How does a protein grip a surface made mostly of loops, where greasy side chains lie among charges and exposed backbone? Any polar group it covers gives up water and needs a partner in return, while the nonpolar patches call for a matching shape. That was the problem posed by this site on the L-dopachrome isomerase of a Verrucomicrobiales bacterium.

The target sequence was: MPLLKIQVSEEVSSEKVEVLLERGTDLVVDLMGKPRGVVQVVVEPGMAMAFGGEAGNSALVELRSLGLPEDMARELSAGICGMLEGELGVPAERVFINFFDFPRPMWGWDGKTFG

The binder, a nanobody of 126 residues, began as: DVQLVESGGGLVQAGGSLRLSCAASGFTFSDYDMYWGRQAPGKGREWVSGIFAGSDLTAYASSVKGRFTISRDNAKNTLYLQMNNLKPEDTALYYCVKNNIGLDGTLTGKYDLQYWGQGTQVTVSS

Structure prediction before any mutation:
Amino acid sequence: MPLLKIQVSEEVSSEKVEVLLERGTDLVVDLMGKPRGVVQVVVEPGMAMAFGGEAGNSALVELRSLGLPEDMARELSAGICGMLEGELGVPAERVFINFFDFPRPMWGWDGKTFG
Amino acid sequence: DVQLVESGGGLVQAGGSLRLSCAASGFTFSDYDMYWGRQAPGKGREWVSGIFAGSDLTAYASSVKGRFTISRDNAKNTLYLQMNNLKPEDTALYYCVKNNIGLDGTLTGKYDLQYWGQGTQVTVSS
């Protein structure tokens, strides 16, 4: 039940967006052990963004999940940054990632909640 | 000790049905999300279906949606998979899978996100 949301400063081709959707899904499945059928990835290119007061290639990432142990966040940070650098050339030092561990009653799906 | 023991596999003709069972022990069954996974010969492991702790929610791989139904009986510590309208491509070793992140969000075991049983073979002849 993870949601990976990726906002990047630069425009990204539709082909590369589809690559990120697929690789983001694979990364979450592999590193979090979550079922693929309840993984959601959102990619938003072309965002007005500054990092350290400077425009340029950067990203803001949010990873929301039901059950997100603190030890897992370090591995996820490295994996997400590696993907963004490899696919988009975003330097890891210009990527912020926020991790959110949600209570099950606060996550809705299929007209219900997980709690 | 976590134990997951699958049963109910077998040989069935295309269009037939099977019901898999998984007897679980060594953990508080109702606190954990439970999945069915499968592995076809020469292929990687594939998630098939999930049932989520503390809710009525279930999820399915697109290849089995509408044909397979996951269920659980928390009083009997048993997970089920009803498989209808079976196809030759459903031939695989089917695994009961425990998510090692419980309802409280804690992970037990440093290297294992999931615990997989030994599996039960399903063979669908054309």
């Amino acid at each position: 039940m993870p949601l990976l949301k990726i906002q990047v400063s630069e425009e990204v081709s539709s082909e590369k967006v589809e690559v990120l959707l697929e690789r983001g899904t694979d990364l979450v499945v592999d590193l979090m052990g979550k079922p693929r059928g309840v993984v959601q990835v959102v990619v938003e290119p072309g965002m007005a963004m500054a990092f350290g007061g400077e425009a340029g290639n950067s990203a803001l990432v949010e990873l929301r999940s039901l059950g997100l142990p603190e030890d897992m966040a370090r591995e996820l940070s490295a994996g997400i940054c590696g993907m963004l650098e490899g696919e988009l050339g975003v330097p890891a030092e210009r990527v912020f990632i926020n991790f959110f561990d949600f209570p099950r009653p606060m996550w809705g799906w299929d007209g219900k909640t997980f709690g | 000790d976590v134990q997951l023991v699958e049963s109910g596999g077998g040989l069935v003709q295309a269009g037939g049905s099977l019901r898999l069972s998984c007897a679980a022990s060594g953990f508080t069954f109702s606190d954990y999300d439970m999945y069915w996974g499968r592995q076809a010969p020469g292929k990687g492991r594939e998630w098939v279906s999930g049932i989520f702790a503390g809710s009525d929610l279930t999820a399915y791989a697109s290849s089995v949606k509408g044909r397979f139904t996951i269920s659980r009986d928390n009083a009997k510590n048993t997970l089920y998979l009803q498989m209808n309208n079976l196809k030759p491509e459903d031939t695989a070793l089917y695994y009961c899978v425990k998510n090692n992140i419980g309802l409280d969000g804690t992970l037990t075991g440093k290297y294992d996100l999931q615990y997989w049983g030994q599996g039960t073979q399903v063979t669908v002849s054309s």

All the structures were modeled, and the effects on binding are estimates that no experiment has tested. Residues are numbered sequentially along each chain, not by an antibody convention. Each design was made from the best so far, the incumbent, and compared with it.

We begin in the binder's CDR1 with Asp33Leu. The aspartate had formed a salt bridge with target Arg104. With leucine installed, the binder was predicted to be far inferior, and no reliable pose emerged. Leucine cannot pair with an arginine's charge, which probably explained the loss.

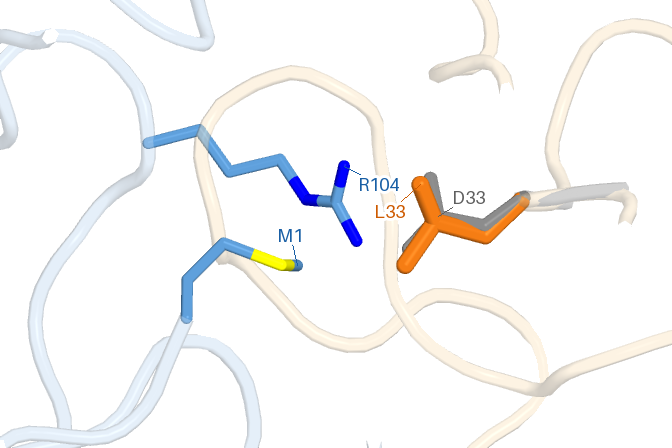
Asp33Leu is overlaid on the earlier design's pose near target Met1 and Arg104, with the old side chain gray, the new one orange and target residues blue. In every panel, a dashed line is a polar contact in that particular model; the description keeps to bonds found in a majority of the models.

Gly54Arg, in CDR2, replaced a residue that only grazed target Phe114 and Gly115. The substitution was predicted to leave binding about as it was, and the starting design stayed. Arginine merely grazed the same pair, so its extra length apparently found little use.

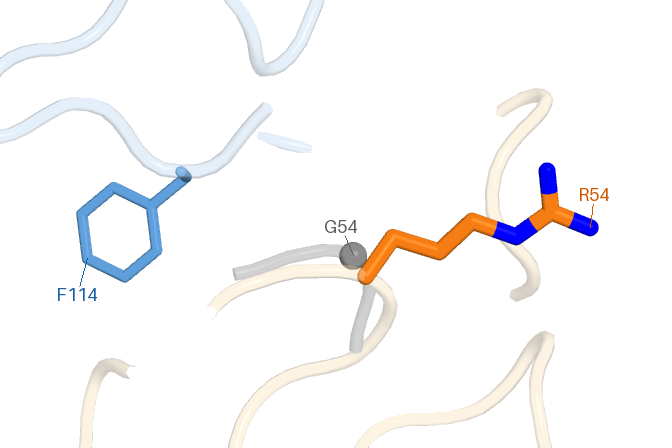
Gly54Arg is shown with target Phe114.

Phe52Leu altered a CDR2 ring that lay against target Met1, Pro35, Val38 and Phe114. The computed verdict was probably a much worse binder. The complex could not be modeled with confidence, suggesting that a smaller hydrophobic group could not span those four residues.

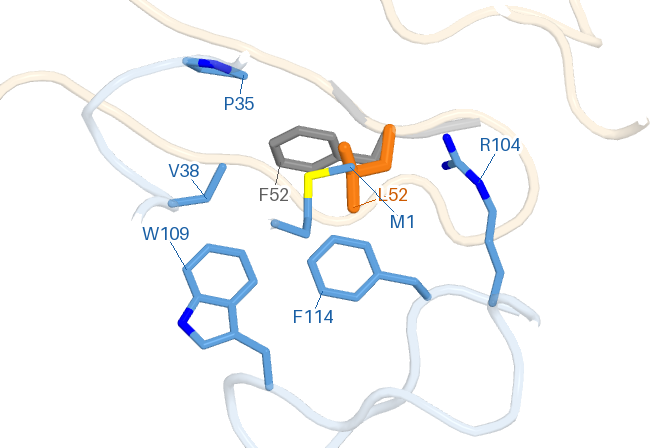
Phe52Leu is overlaid on the earlier design's pose among target Met1, Pro35, Val38, Arg104, Trp109 and Phe114.

Phe52Val put a shorter, branched side chain against the same nonpolar cluster. For binding to the target, the prediction was strongly unfavorable. Again there was no dependable pose, and valine presumably left even more of the ring's space empty.

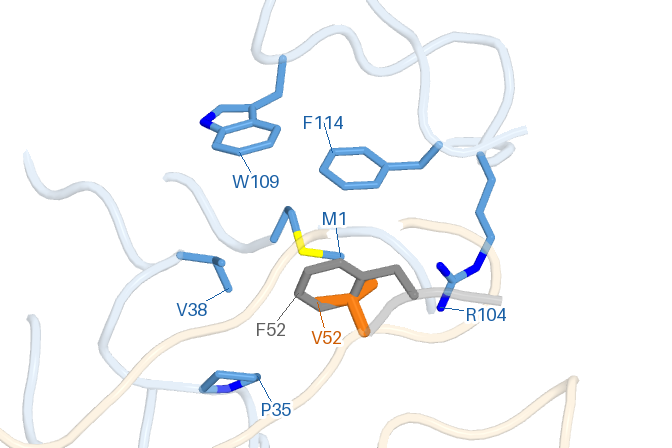
Phe52Val is shown among target Met1, Pro35, Val38, Arg104, Trp109 and Phe114.

Then came Leu57Ile + Ile101Leu + Gln114Tyr. In CDR2, Leu57 had rested on target Trp109, Lys112 and Phe114. In CDR3, Ile101 had met target Gly67, Pro69 and Met72, and Gln114 had hydrogen-bonded to the backbone of target Gly33. With all three installed, the binder was expected to be inferior. Ile57 added target Thr113, Leu101 lost Met72, and Tyr114 bonded to the backbone of both Gly33 and Lys34. Binder Leu113 also traded Gly33 for Met72. These mixed changes identified no single culprit.

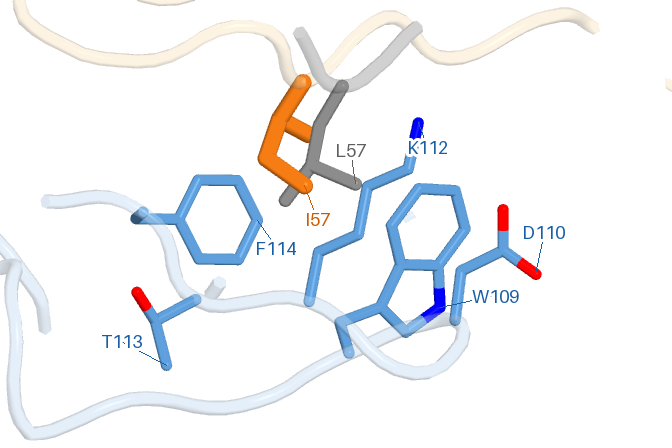
Leu57Ile is shown with target Trp109, Asp110, Lys112, Thr113 and Phe114.

Thr58Trp enlarged a CDR2 residue that had just brushed target Trp109. Predicted binding was essentially unchanged, and the substitution was not kept. The indole only skimmed Trp109 and Lys112, though binder Asp56 gained a backbone hydrogen bond to Lys112. The position seemed too peripheral for bulk to matter.

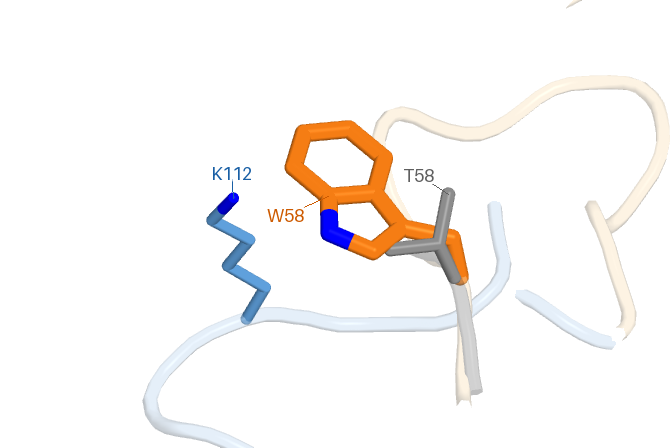
Thr58Trp is shown beside target Lys112.

Asp33Trp offered target Arg104 an aromatic ring in place of its salt-bridge partner. The model pointed to a much worse binder and gave no trustworthy pose. Tryptophan can stack with arginine, but here, like leucine, it apparently could not stand in for the carboxylate.

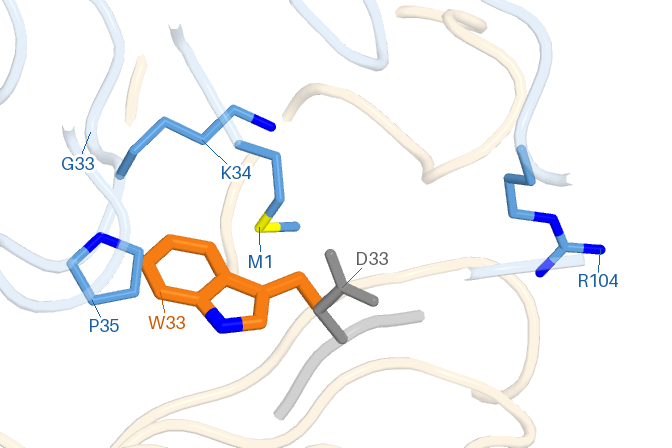
Asp33Trp is shown with target Met1, Gly33, Lys34, Pro35 and Arg104.

Leu107Tyr changed a CDR3 residue that had hardly reached target Pro69. The computed effect was favorable, and this design became the incumbent. Tyrosine lay against Pro69, Asp71 and Met72 and hydrogen-bonded to Glu75, while binder Lys110 also came against Glu75. A ring with a polar tip plausibly suited this partly greasy, partly acidic patch.

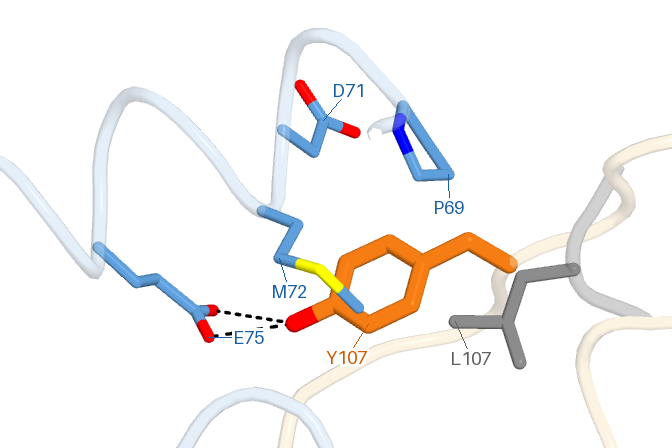
Leu107Tyr is shown with target Pro69, Asp71, Met72 and Glu75.

Tyr35Val + Phe52Leu + Ser55Asp followed. Binder Tyr35, in CDR1, had covered target Pro35, Phe52 had occupied the nonpolar cluster, and Ser55, in CDR2, had touched target Phe114. With these installed, the binder was predicted to be far inferior, with no credible pose. Phe52Leu had been damaging alone, so the other two could not be judged.

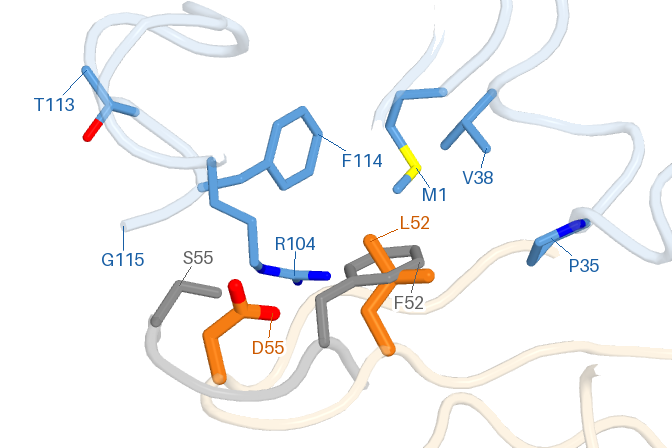
Phe52Leu and Ser55Asp are shown with target Met1, Pro35, Val38, Arg104, Thr113, Phe114 and Gly115.

Asp33Ser + Thr58Ser + Lys110Arg involved the salt bridge to target Arg104, a glancing contact with Trp109 and the packing against Glu75, respectively. Together they were predicted to weaken binding greatly, and the pose was uncertain. Losing the charge at binder position 33 was the likeliest cause, although this design did not isolate it.

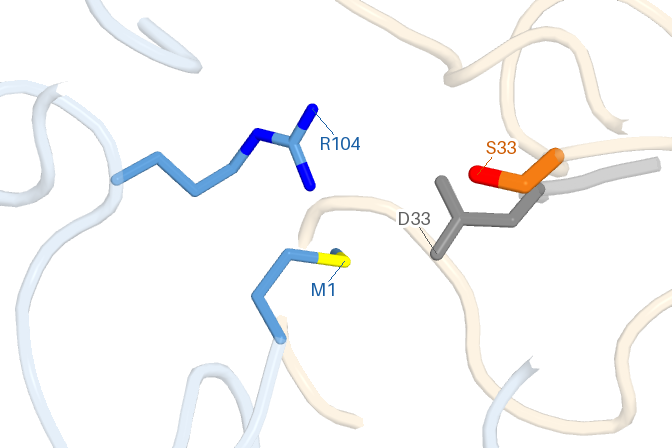
Asp33Ser is shown with target Met1 and Arg104.

Asn99Tyr, in CDR3, replaced a side chain in only faint contact with target Lys34. The calculation indicated a probably better binder, and it took over as incumbent. Tyr99 hydrogen-bonded to the backbone of target Met32 and lay over Gly33 and Lys34, and binder Ile101 gained packing against Pro69. Binder Tyr107 lost its contacts with Asp71, Met72 and Glu75, so covering that exposed backbone seemingly outweighed the loss.

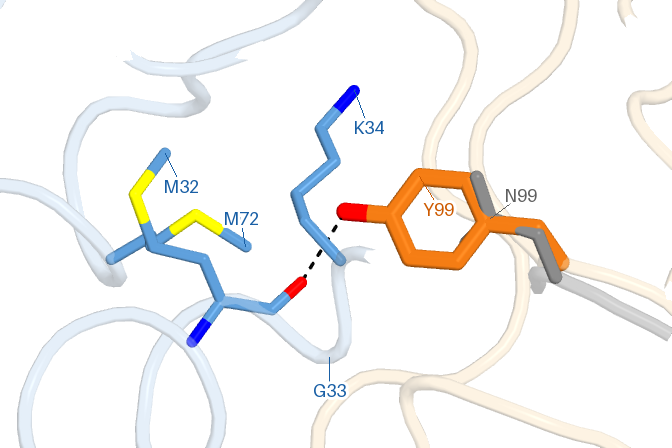
Asn99Tyr is shown with target Met32, Gly33, Lys34 and Met72.

Leu57Tyr introduced a ring where leucine had nestled against target Trp109, Lys112 and Phe114. The predicted effect on binding was unfavorable. Tyrosine kept all three partners and binder Tyr107 recovered its lost contacts, but binder Phe52 lost target Val38. The larger residue may have disturbed the neighboring packing.

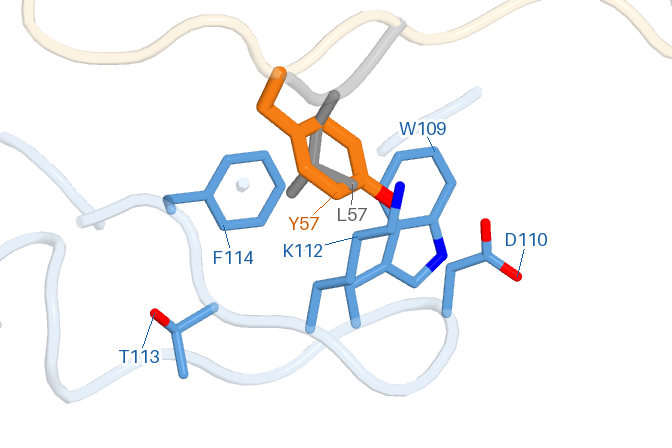
Leu57Tyr is shown with target Trp109, Asp110, Lys112, Thr113 and Phe114.

Phe52Leu was then made in the incumbent carrying Tyr99 and Tyr107, where the ring still met target Met1, Pro35, Val38 and Phe114. With it installed, the binder was expected to be far inferior. This time a pose was available: leucine reached Met1 and Phe114 but not Pro35 or Val38, and binder Ser55 lost Phe114. Tyr107's three contacts returned without rescuing it, supporting the idea that the cluster needed the full ring.

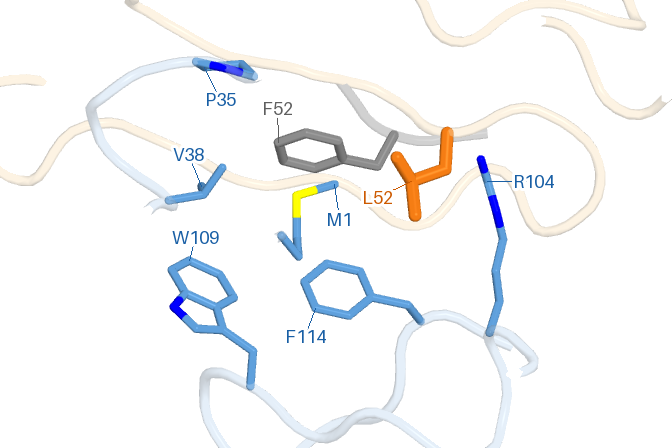
Phe52Leu is shown among target Met1, Pro35, Val38, Arg104, Trp109 and Phe114.

Next was Ala53Tyr + Leu103Ile + Lys110Pro. Ala53, in CDR2, had made a backbone hydrogen bond to target Arg104. In CDR3, Leu103 had leaned on that arginine, and Lys110 by now only grazed target Asp71. The trio was predicted to strengthen binding and was carried forward as the incumbent. Tyr53 kept the backbone bond and added packing and another hydrogen bond to Arg104, while Ile103 made no consistent contact. Pro110 met target Glu75, and Tyr107 regained Asp71, Met72 and Glu75. Fuller engagement of the arginine was a plausible reason, but no substitution could claim the credit alone.

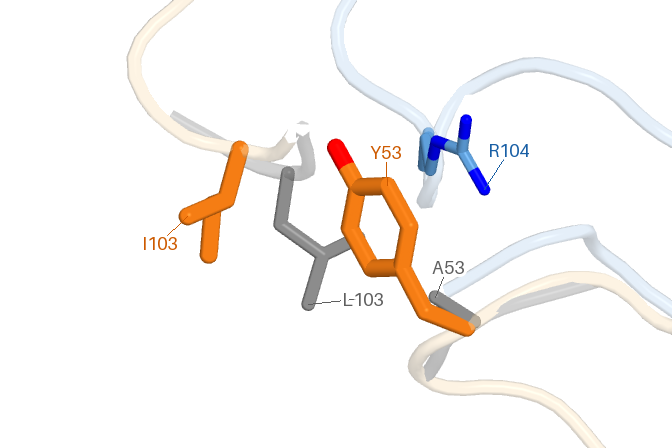
Ala53Tyr and Leu103Ile are shown around target Arg104.

Leu57Lys brought a charge to the binder's contact with target Trp109, Lys112 and Phe114. By computation, this was probably a much worse binder. Lysine retained only Phe114, and binder Tyr53 lost a hydrogen bond to Arg104. A flexible cation presumably fitted poorly between aromatic rings and beside another lysine.

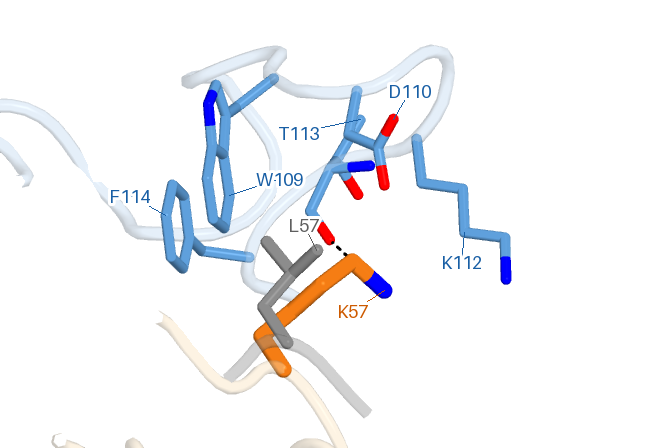
Leu57Lys is shown with target Trp109, Asp110, Lys112, Thr113 and Phe114.

Tyr35Ser exchanged the binder ring covering target Pro35 for a small polar group. The modeled effect was strongly unfavorable. Serine scarcely reached the proline, and the pose shifted: binder Tyr53 left Arg104 for Phe114 and Gly115, and Phe52 picked up Trp109. The ring on the proline had apparently helped to hold the whole binder in register.

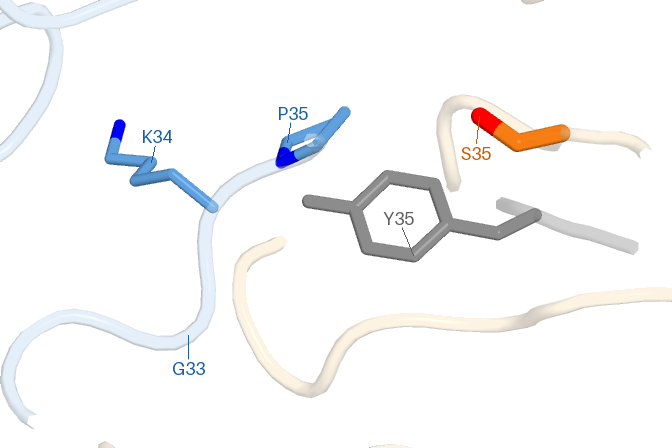
Tyr35Ser is shown with target Gly33, Lys34 and Pro35.

Tyr35Trp + Phe52Arg + Tyr107Leu changed the binder rings that met target Pro35, the nonpolar cluster and the patch from Pro69 to Glu75. With these installed, the binder was predicted to be far inferior, and no convincing pose was found. A charge in the cluster and the reversal of an earlier gain were both suspects, and Trp35's own effect remained unknown.

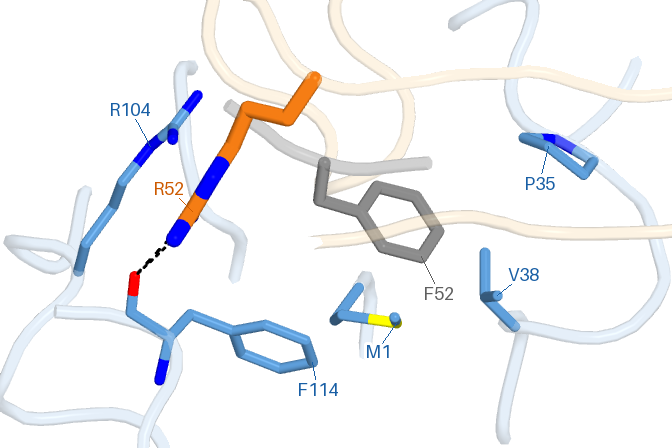
Phe52Arg is shown with target Met1, Pro35, Val38, Arg104 and Phe114.

Pro110Lys restored the binder's original residue where proline had rested against target Glu75. It was predicted to leave binding much as it was, so the incumbent stood. Lysine only brushed target Leu31 and Glu75. The earlier triple's gain therefore probably came from Ala53Tyr, Leu103Ile or both.

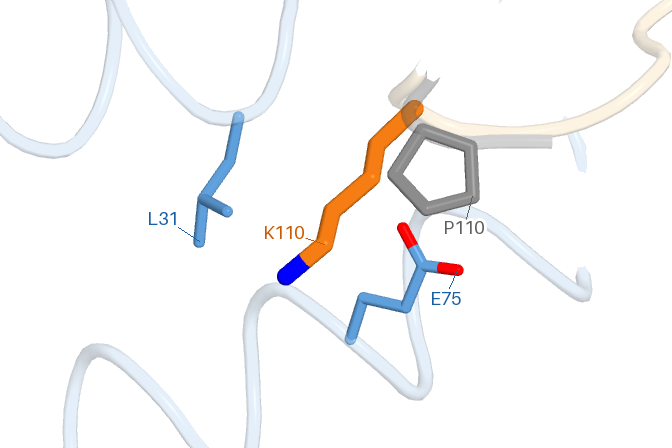
Pro110Lys is shown with target Leu31 and Glu75.

The best design overall carried Ala53Tyr + Asn99Tyr + Leu103Ile + Leu107Tyr + Lys110Pro. It was predicted to bind far better than the starting nanobody, with a confidently modeled interface.

Its sequence was: DVQLVESGGGLVQAGGSLRLSCAASGFTFSDYDMYWGRQAPGKGREWVSGIFYGSDLTAYASSVKGRFTISRDNAKNTLYLQMNNLKPEDTALYYCVKYNIGIDGTYTGPYDLQYWGQGTQVTVSS

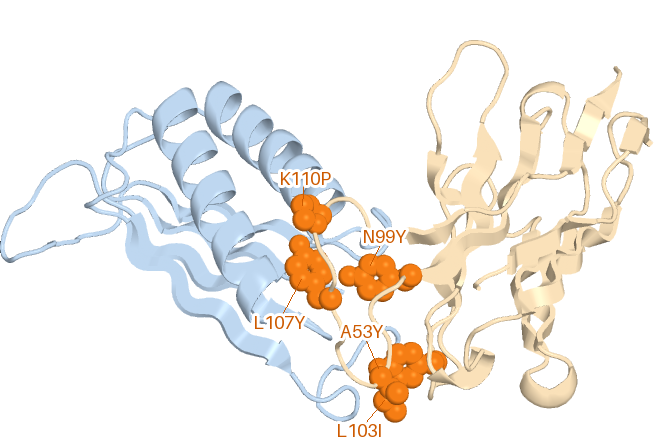
The whole final complex is shown with the target pale blue, the binder pale orange and the side chains that differ from the start as orange spheres.

So what did this target want? At the core, the predictions favored a carboxylate at binder position 33 for target Arg104, phenylalanine at 52 across Met1, Pro35, Val38 and Phe114, and tyrosine at 35 over Pro35. At binder position 57 they preferred leucine against target Trp109, Lys112 and Phe114. Around that core they favored tyrosines able to pack and hydrogen-bond at once: at 99 on target Met32 to Lys34, at 107 on Pro69 to Glu75, and, less certainly, at 53 on Arg104.

The predictions argued against removing the charge at binder position 33, shrinking the rings at 35 or 52, and putting lysine or tyrosine at 57. They were indifferent to the single substitutions tried at 54, 58 and 110, where the side chains stayed at the margin of the interface.